# Designing a nanobody against the Prp protease

The target is the ribosomal processing cysteine protease Prp from Lactobacillales.

Target sequence: MIRAQIQRDQAGNIVFFGLTGHADAGPYGSDIVCAAVSAVAIGAVNGIEQIAKVKPLVTMDAEAGGHLECRLPADLTVDQAKTAQVILANLALSLESIVADYADYVTLKYKVEA

Starting nanobody, numbered sequentially along the chain: EVQLVESGGGVVQPGGSLRLSCVASRITYIHLFMAWYRQTPGNQRDWLATISIYGYEEYADSVKGRFTVSRDNAKNTVYLQMNSLRPEDTALYYCRDWILDYWGQGTLVTVSS

Here is the predicted structure of the unmutated complex.
């Protein structure tokens, strides 16, 4: 089971996303779900960095895998924040779409930070 | 050009309920994320709730449990059901296409005893 989490701040902006777990006990289709989730997540990290010109705070388990966290830093310019929010909105929508088709392998939970 | 039009505001007593509507004018555009905000004079607009096209809902802590966001994609309309209203909920209420950053003109909600 892959567990995706997206967090918004109290202003409604997406500030964090995280992925944990693997599709470790599924049929062949579970590998496809892992690949889809990884592609959209890594694409969002790269988009934040290369398009929004923001260096995100990224944590990965390089050896075991199955763990990725990405957090927007403080003090973004208006343009950086706006571009990062578009990228993160696209990630959120992509994850919702994957969950709609593959709910047995991936979940998505939203959280609002205090 | 996209236009968002809020309606359903009015005067209500504390503890009362109101249902706000937000209608988008261009039916050929799919609004992927829609949000509700409110504003009191001299203050920034406060985020209240967001709903995705897939129906995922999120709420600011100040309104969670009292407000419910919903949408009817066939009517290109988003709703805010406001229950257990308090004088502190008095504000101008806006809907927003969160991606395109289009805002409506607002609808006034007044909660007074």
């Amino acid at each position: 089971m892959i567990r995706a989490q997206i967090q918004r701040d109290q202003a409604g902006n997406i500030v964090f996303f995280g992925l944990t777990g693997h599709a470790d006990a599924g049929p062949y289709g579970s590998d496809i779900v892992c690949a889809a989730v990884s592609a959209v997540a890594i694409g969002a990290v790269n988009g934040i960095e290369q398009i929004a010109k923001v260096k995100p705070l990224v944590t990965m388990d390089a050896e075991a895998g199955g763990h990725l966290e990405c957090r927007l830093p403080a003090d973004l310019t208006v343009d950086q924040a706006k571009t990062a929010q578009v990228i993160l909105a696209n990630l959120a929508l992509s994850l919702e779409s994957i969950v709609a088709d593959y709910a047995d392998y991936v979940t998505l939970k939203y959280k609002v930070e205090a | 050009e996209v236009q968002l039009v809020e309606s359903g505001g009015g005067v209500v007593q504390p503890g009362g309920s109101l249902r706000l509507s937000c209608v988008a004018s261009r039916i050929t555009y799919i609004h992927l994320f829609m949000a509700w905000y409110r504003q009191t004079p001299g203050n920034q607009r406060d985020w209240l709730a967001t709903i995705s096209i897939y129906g995922y809902e999120e709420y600011a802590d100040s309104v969670k449990g009292r407000f419910t966001v919903s949408r009817d994609n066939a009517k290109n309309t988003v709703y805010l059901q406001m229950n257990s209203l308090r004088p502190e909920d008095t504000a101008l209420y806006y809907c927003r296409d969160w991606i395109l950053d289009y805002w409506g003109q607002g609808t006034l909600v007044t909660v007074s005893s």

All structures and outcomes here are computed predictions, and none rests on a measured affinity.

## CDR1 and CDR2 against the target's helical surface

F33M has a favorable predicted effect on binding. In the binder's CDR1, Phe33 packs against the target's helical residues Ala89 and Leu93, and Met33 keeps both contacts. The partners are unchanged, so the gain may come from a flexible chain fitting this nonpolar patch better than a rigid ring. This variant becomes the parent sequence, on which further swaps are made.

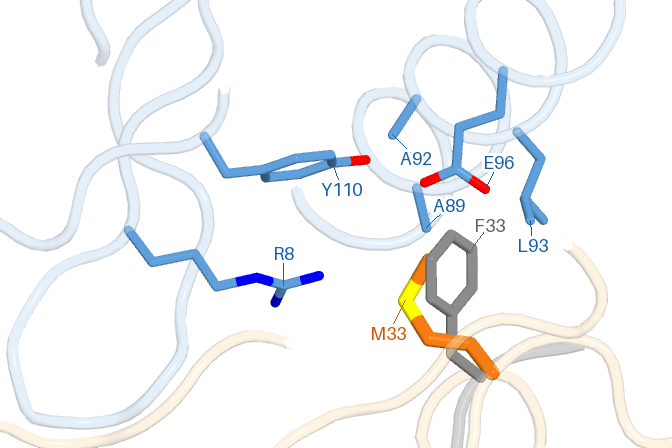
F33M near target Ala89 and Leu93, with the old side chain gray, the new one orange and target residues blue. Throughout, dashed lines are the polar contacts of just the one model drawn; the text counts only contacts that most of the models share.

The variant carrying S52T/Y54F falls far below the parent sequence in predicted binding. In the parent's CDR2, Ser52 hydrogen-bonds to target Glu96, while Tyr54 lies against Leu93, Glu96 and Ser97. The variant has no reliable docked structure, so its contacts cannot be read. Threonine's extra methyl might crowd the site, and phenylalanine lacks a hydroxyl, but the two effects cannot be separated here.

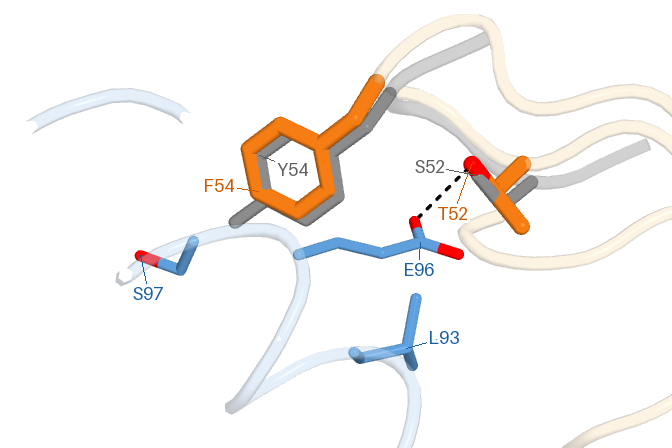
S52T/Y54F beside target Leu93, Glu96 and Ser97.

With Y56R, the binder is expected to bind much less tightly. Its Tyr56, also in CDR2, rests on the target's helical Glu96 and on the strand residues Leu108 and Tyr110. Arginine could in principle pair with the glutamate, yet no dependable complex emerges. The broad aromatic face probably matters more than a possible charge pair.

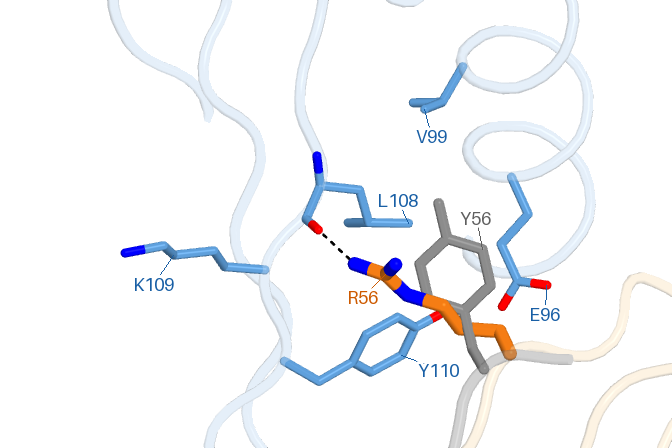
Y56R among target Glu96, Val99, Leu108 and Tyr110.

## The surroundings of target Arg8, and CDR3

For E58L/W98H, predicted binding deteriorates. The binder's CDR2 residue Glu58 packs on target Arg8 and Tyr110, and in the starting design it forms a salt bridge with Arg8. Leu58 extends the packing to Lys111 and Val112 but cannot pair with a charge.

In CDR3, the parent's Trp98 lies on target Gly12 and Asn13, whereas His98 only grazes these and a few nearby residues. Framework Asp61 also loses its packing and backbone hydrogen bond with target Gln10. Either swap could be responsible.

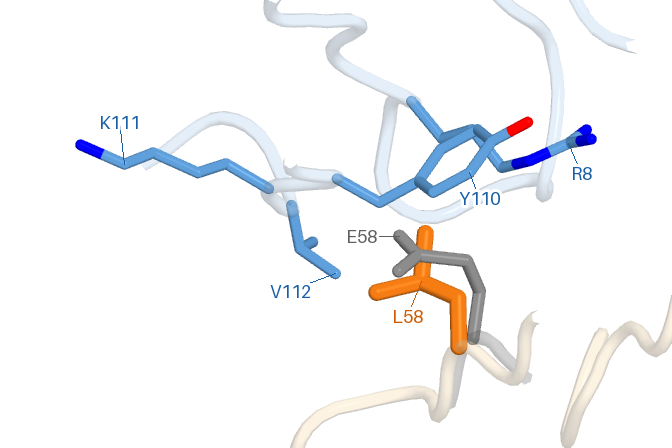
E58L beside target Arg8, Tyr110, Lys111 and Val112.

E58R/W98Y has a strongly unfavorable predicted effect. The model cannot place this variant with confidence, leaving nothing to compare with the contacts of Glu58 and Trp98. A positive charge facing target Arg8 is a plausible source of repulsion, though the smaller ring at 98 may contribute.

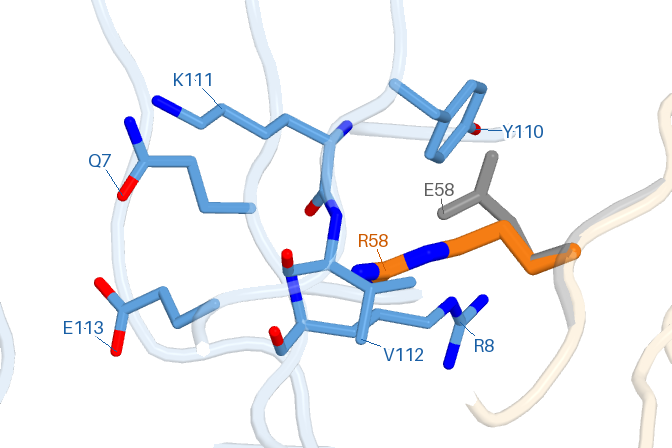
E58R, laid onto the earlier design's pose, near target Arg8, Tyr110 and Val112.

## Binder side chains near target Glu96 and Leu93

Carrying S52L/D101Y, the binder is predicted to perform far worse than the parent sequence, and its placement becomes uncertain. Leucine cannot make Ser52's hydrogen bond to target Glu96, and it needs more room. Asp101 in CDR3 only brushes target Lys82, which makes position 52 the likelier cause, although the pair does not establish that.

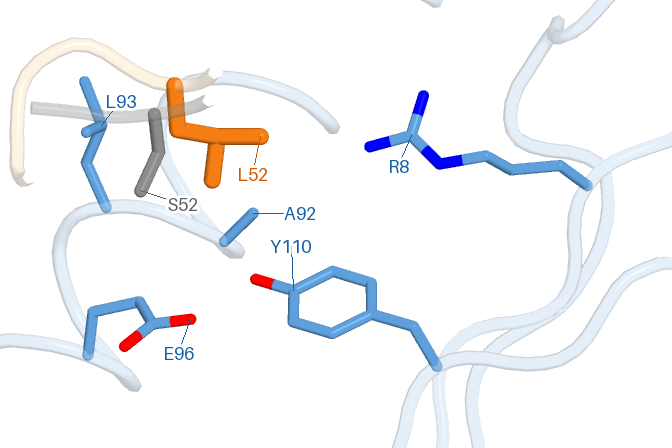
S52L near target Ala92, Leu93 and Glu96.

With M33L, expected binding is much weaker. Met33 sits on target Ala89 and Leu93, but the leucine variant yields no trustworthy complex. Greasiness alone is evidently insufficient. Methionine and the original phenylalanine both reach farther than leucine, which suggests that length and shape matter. The parent keeps Met33.

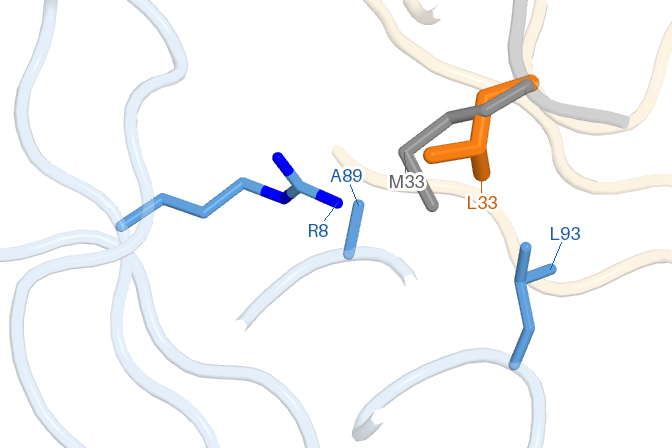
M33L beside target Arg8, Ala89 and Leu93.

## The aromatic residues of CDR2 and CDR3

For Y56F/W98F, predicted binding improves greatly. Phe56 keeps the tyrosine's contacts with target Glu96, Leu108 and Tyr110. The larger change is in CDR3: where Trp98 lay on the loop residues Gly12 and Asn13, Phe98 packs against helical Gln85 and Ala89. The binder's Ile99 also gains contact with Ala89, while Asp61 loses its hold on Gln10.

The smaller ring may let CDR3 settle against the helix, but this variant alone cannot assign the credit. Both swaps join Met33 in the parent sequence.

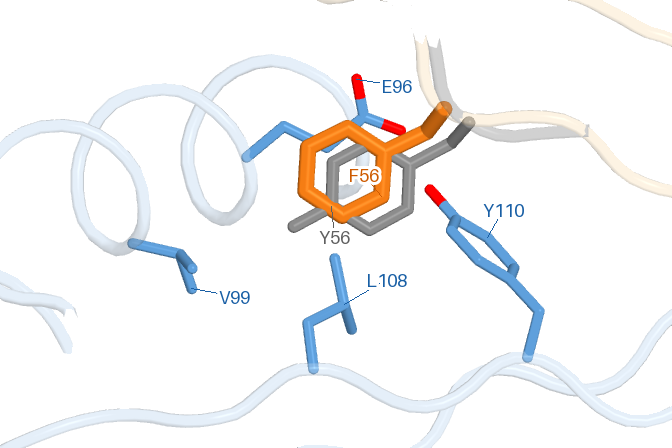
Y56F among target Glu96, Val99, Leu108 and Tyr110.

F98L is unfavorable for predicted binding. Phe98's packing on target Gln85 and Ala89 gives way to glancing contacts with Arg8 and Ala89, and the binder's Thr50 loses contact with Arg8. Elsewhere, Met33 reaches Ala92, Ile99 reaches Leu93 and Tyr54 hydrogen-bonds to Ser97. These additions apparently cannot make up for the ring.

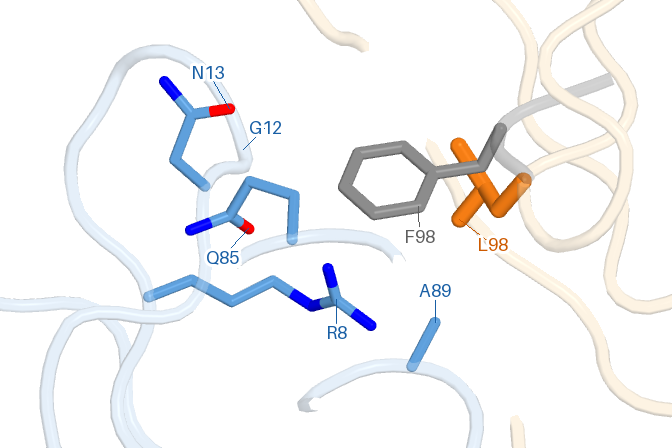
F98L near target Arg8, Gln85 and Ala89.

The variant with Y54F alone underperforms the parent sequence in the prediction. Phe54 touches the same target residues as Tyr54, namely Leu93, Glu96 and Ser97, so packing does not explain the loss. Tyrosine's hydrogen bond to Ser97 in some other models suggests a role for the hydroxyl. The drop is milder than with S52T/Y54F, hinting that Thr52 added harm, though the parent differed then.

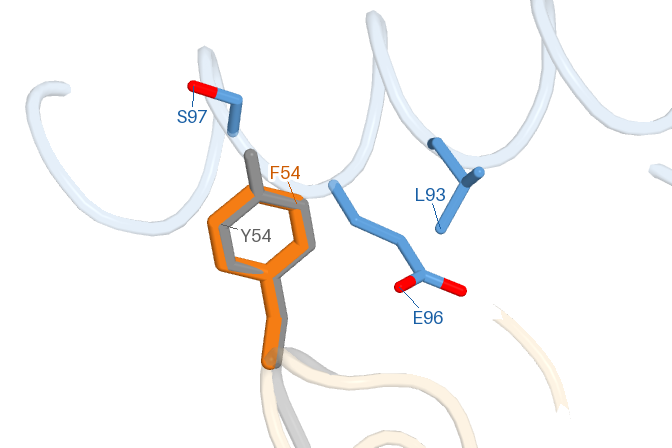
Y54F against target Leu93, Glu96 and Ser97.

With F56Y, the binder is expected to bind about as tightly as before. Both rings cover target Glu96, Leu108 and Tyr110, and the binder's Asp61 regains its contacts with Gln10 without evident benefit. Because this swap undoes half of Y56F/W98F at no clear cost, it points to W98F as the main source of that gain. The parent keeps Phe56.

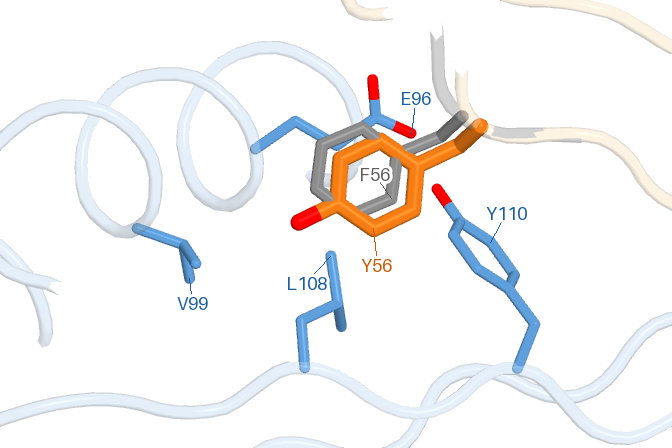
F56Y among target Glu96, Val99, Leu108 and Tyr110.

For F56L/Y59D, predicted binding deteriorates sharply, and no convincing docked arrangement remains. Leucine removes the ring that spans target Glu96, Leu108 and Tyr110. Aspartate puts a charge in place of CDR2's Tyr59, which only skims target Val112. The lost ring is a reasonable suspect, but neither swap is isolated.

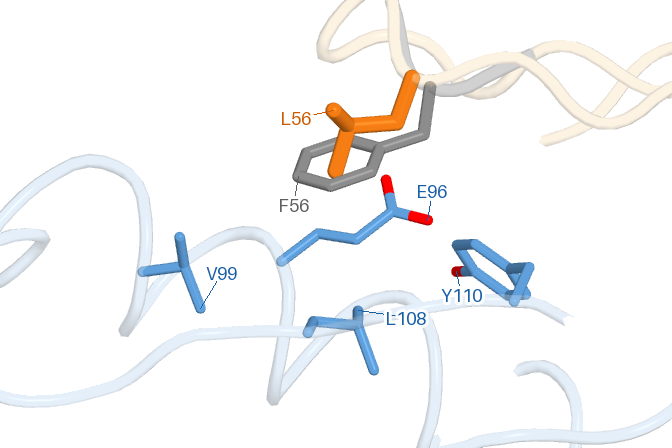
F56L near target Glu96, Val99, Leu108 and Tyr110.

F56E has a strongly unfavorable predicted effect, again with no secure placement on the target. It gives up Phe56's packing and would bring a negative charge close to target Glu96. Since arginine also fares badly here, the shared problem is probably a charged chain where a flat, largely nonpolar face fits.

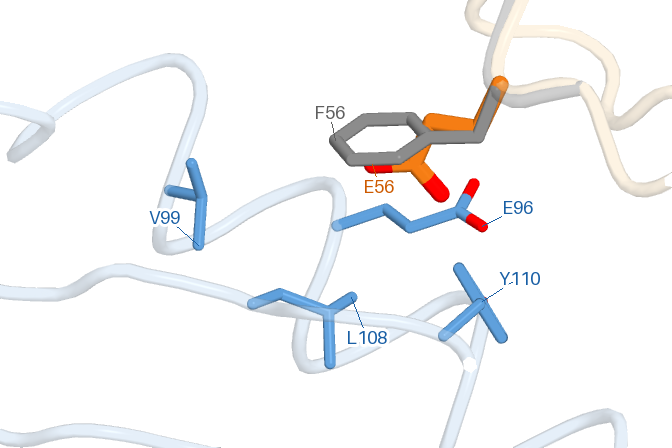
F56E, laid onto the earlier design's pose, near target Glu96, Leu108 and Tyr110.

## Along the CDR2 and CDR3 loops

Carrying S52G, the binder ranks far below the parent sequence in predicted binding and cannot be docked reliably. Glycine removes the hydroxyl that bonds to target Glu96 and may also loosen the loop. It adds no bulk, so crowding cannot explain this loss. Together with the threonine and leucine variants, it suggests a need for a hydroxyl on a very small side chain.

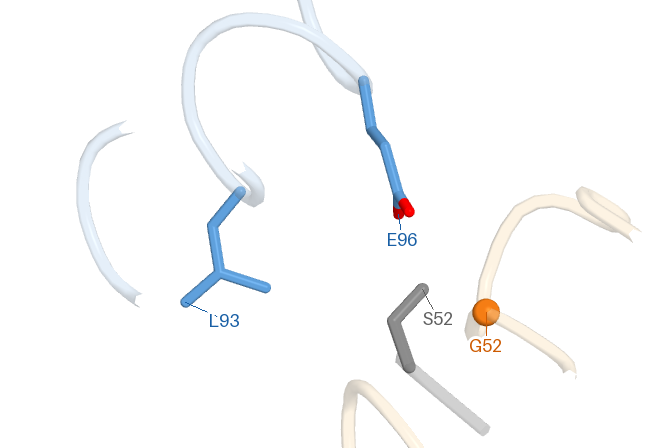
S52G beside target Leu93 and Glu96.

With Y59V/F98L, the binder is expected to bind less tightly. Val59 loses Tyr59's faint contact with target Val112. Leu98 only brushes Arg8, Val86 and Ala89, in place of the ring's packing on Gln85 and Ala89. Met33, Tyr54 and Ile99 gain the same contacts as with F98L alone, and that swap could account for the decline by itself.

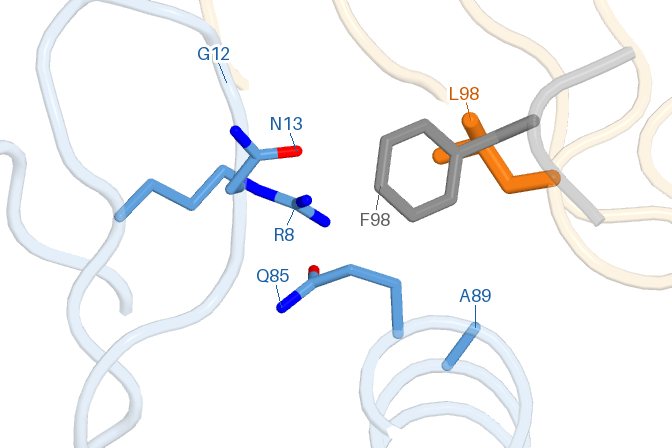
F98L near target Arg8, Gln85 and Ala89.

For I99L, predicted binding holds steady. The binder's Ile99 packs on target Ala89, and Leu99 keeps that contact while adding Leu93. Either aliphatic shape seems to suit this nonpolar patch, and the extra contact brings no clear gain. The parent keeps Ile99.

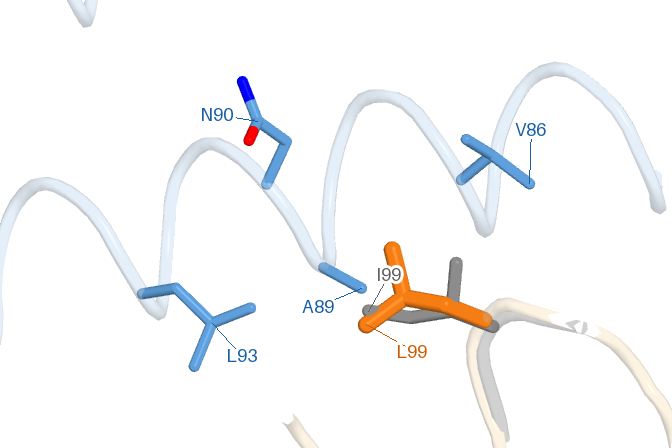
I99L near target Val86, Ala89, Asn90 and Leu93.

G55K is favorable for predicted binding. Neither glycine nor lysine at this CDR2 position touches the target consistently, so contacts do not explain the gain. A change in loop conformation or a longer-range charge effect is possible. Lys55 enters the parent sequence.

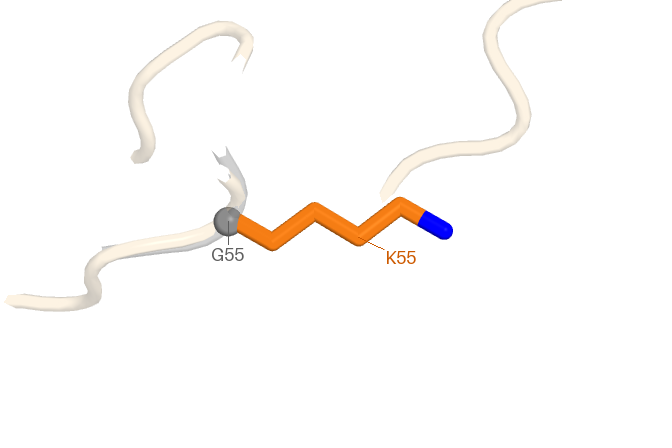
G55K, with no target residue close enough to be drawn.

The variant carrying F56N underperforms the parent sequence in modelled binding. Asn56 packs on target Glu96 and hydrogen-bonds to it, but loses Phe56's contacts with Leu108 and Tyr110. The neutral amide is tolerated better than either charged residue, yet its bond apparently cannot replace the ring's reach onto the strand.

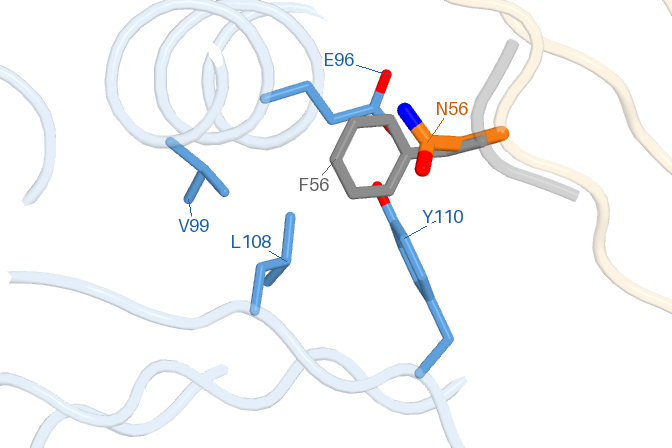
F56N among target Glu96, Val99, Leu108 and Tyr110.

## The interface as a whole

The best design carries F33M/G55K/Y56F/W98F. It is predicted to bind far better than the starting nanobody, and its interface is modelled with confidence.

Final sequence: EVQLVESGGGVVQPGGSLRLSCVASRITYIHLMMAWYRQTPGNQRDWLATISIYKFEEYADSVKGRFTVSRDNAKNTVYLQMNSLRPEDTALYYCRDFILDYWGQGTLVTVSS

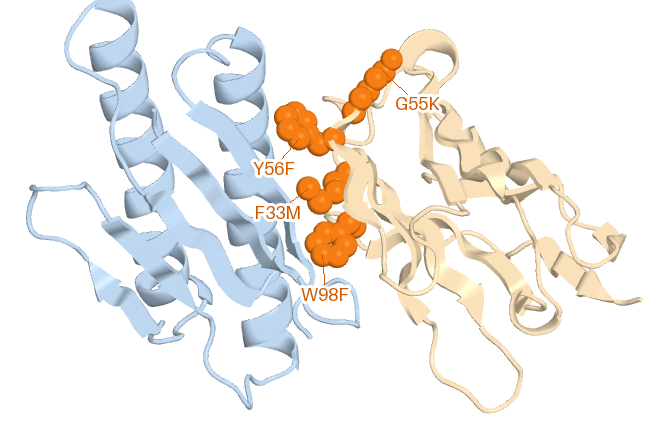
The final complex, with the target pale blue, the binder pale orange and side chains that differ from the start as orange spheres.

On the target's helical patch of Gln85, Ala89 and Leu93, the predictions favor well-fitted nonpolar side chains: methionine at binder position 33, phenylalanine at 98, and isoleucine or leucine at 99. Around target Glu96, they favor serine at 52, tyrosine at 54, and either phenylalanine or tyrosine at 56 to reach Leu108 and Tyr110. Lysine at 55 helps without a steady contact.

Glu58 makes a modelled salt bridge with target Arg8 and looks worth keeping, although it was only changed alongside position 98. The binder's Leu32 on Leu93, Thr50 on Arg8, and Trp47 on Arg8, Ala11, Gly12 and Val112 complete the interface but were never varied.

The predictions argue against leucine at 33 or 98, replacing Ser52, removing Tyr54's hydroxyl, and giving up the ring at 56, especially for a charge. Overall they favor close shape matching to the helical surface and the adjoining strand, with polar partners for Glu96 and Arg8.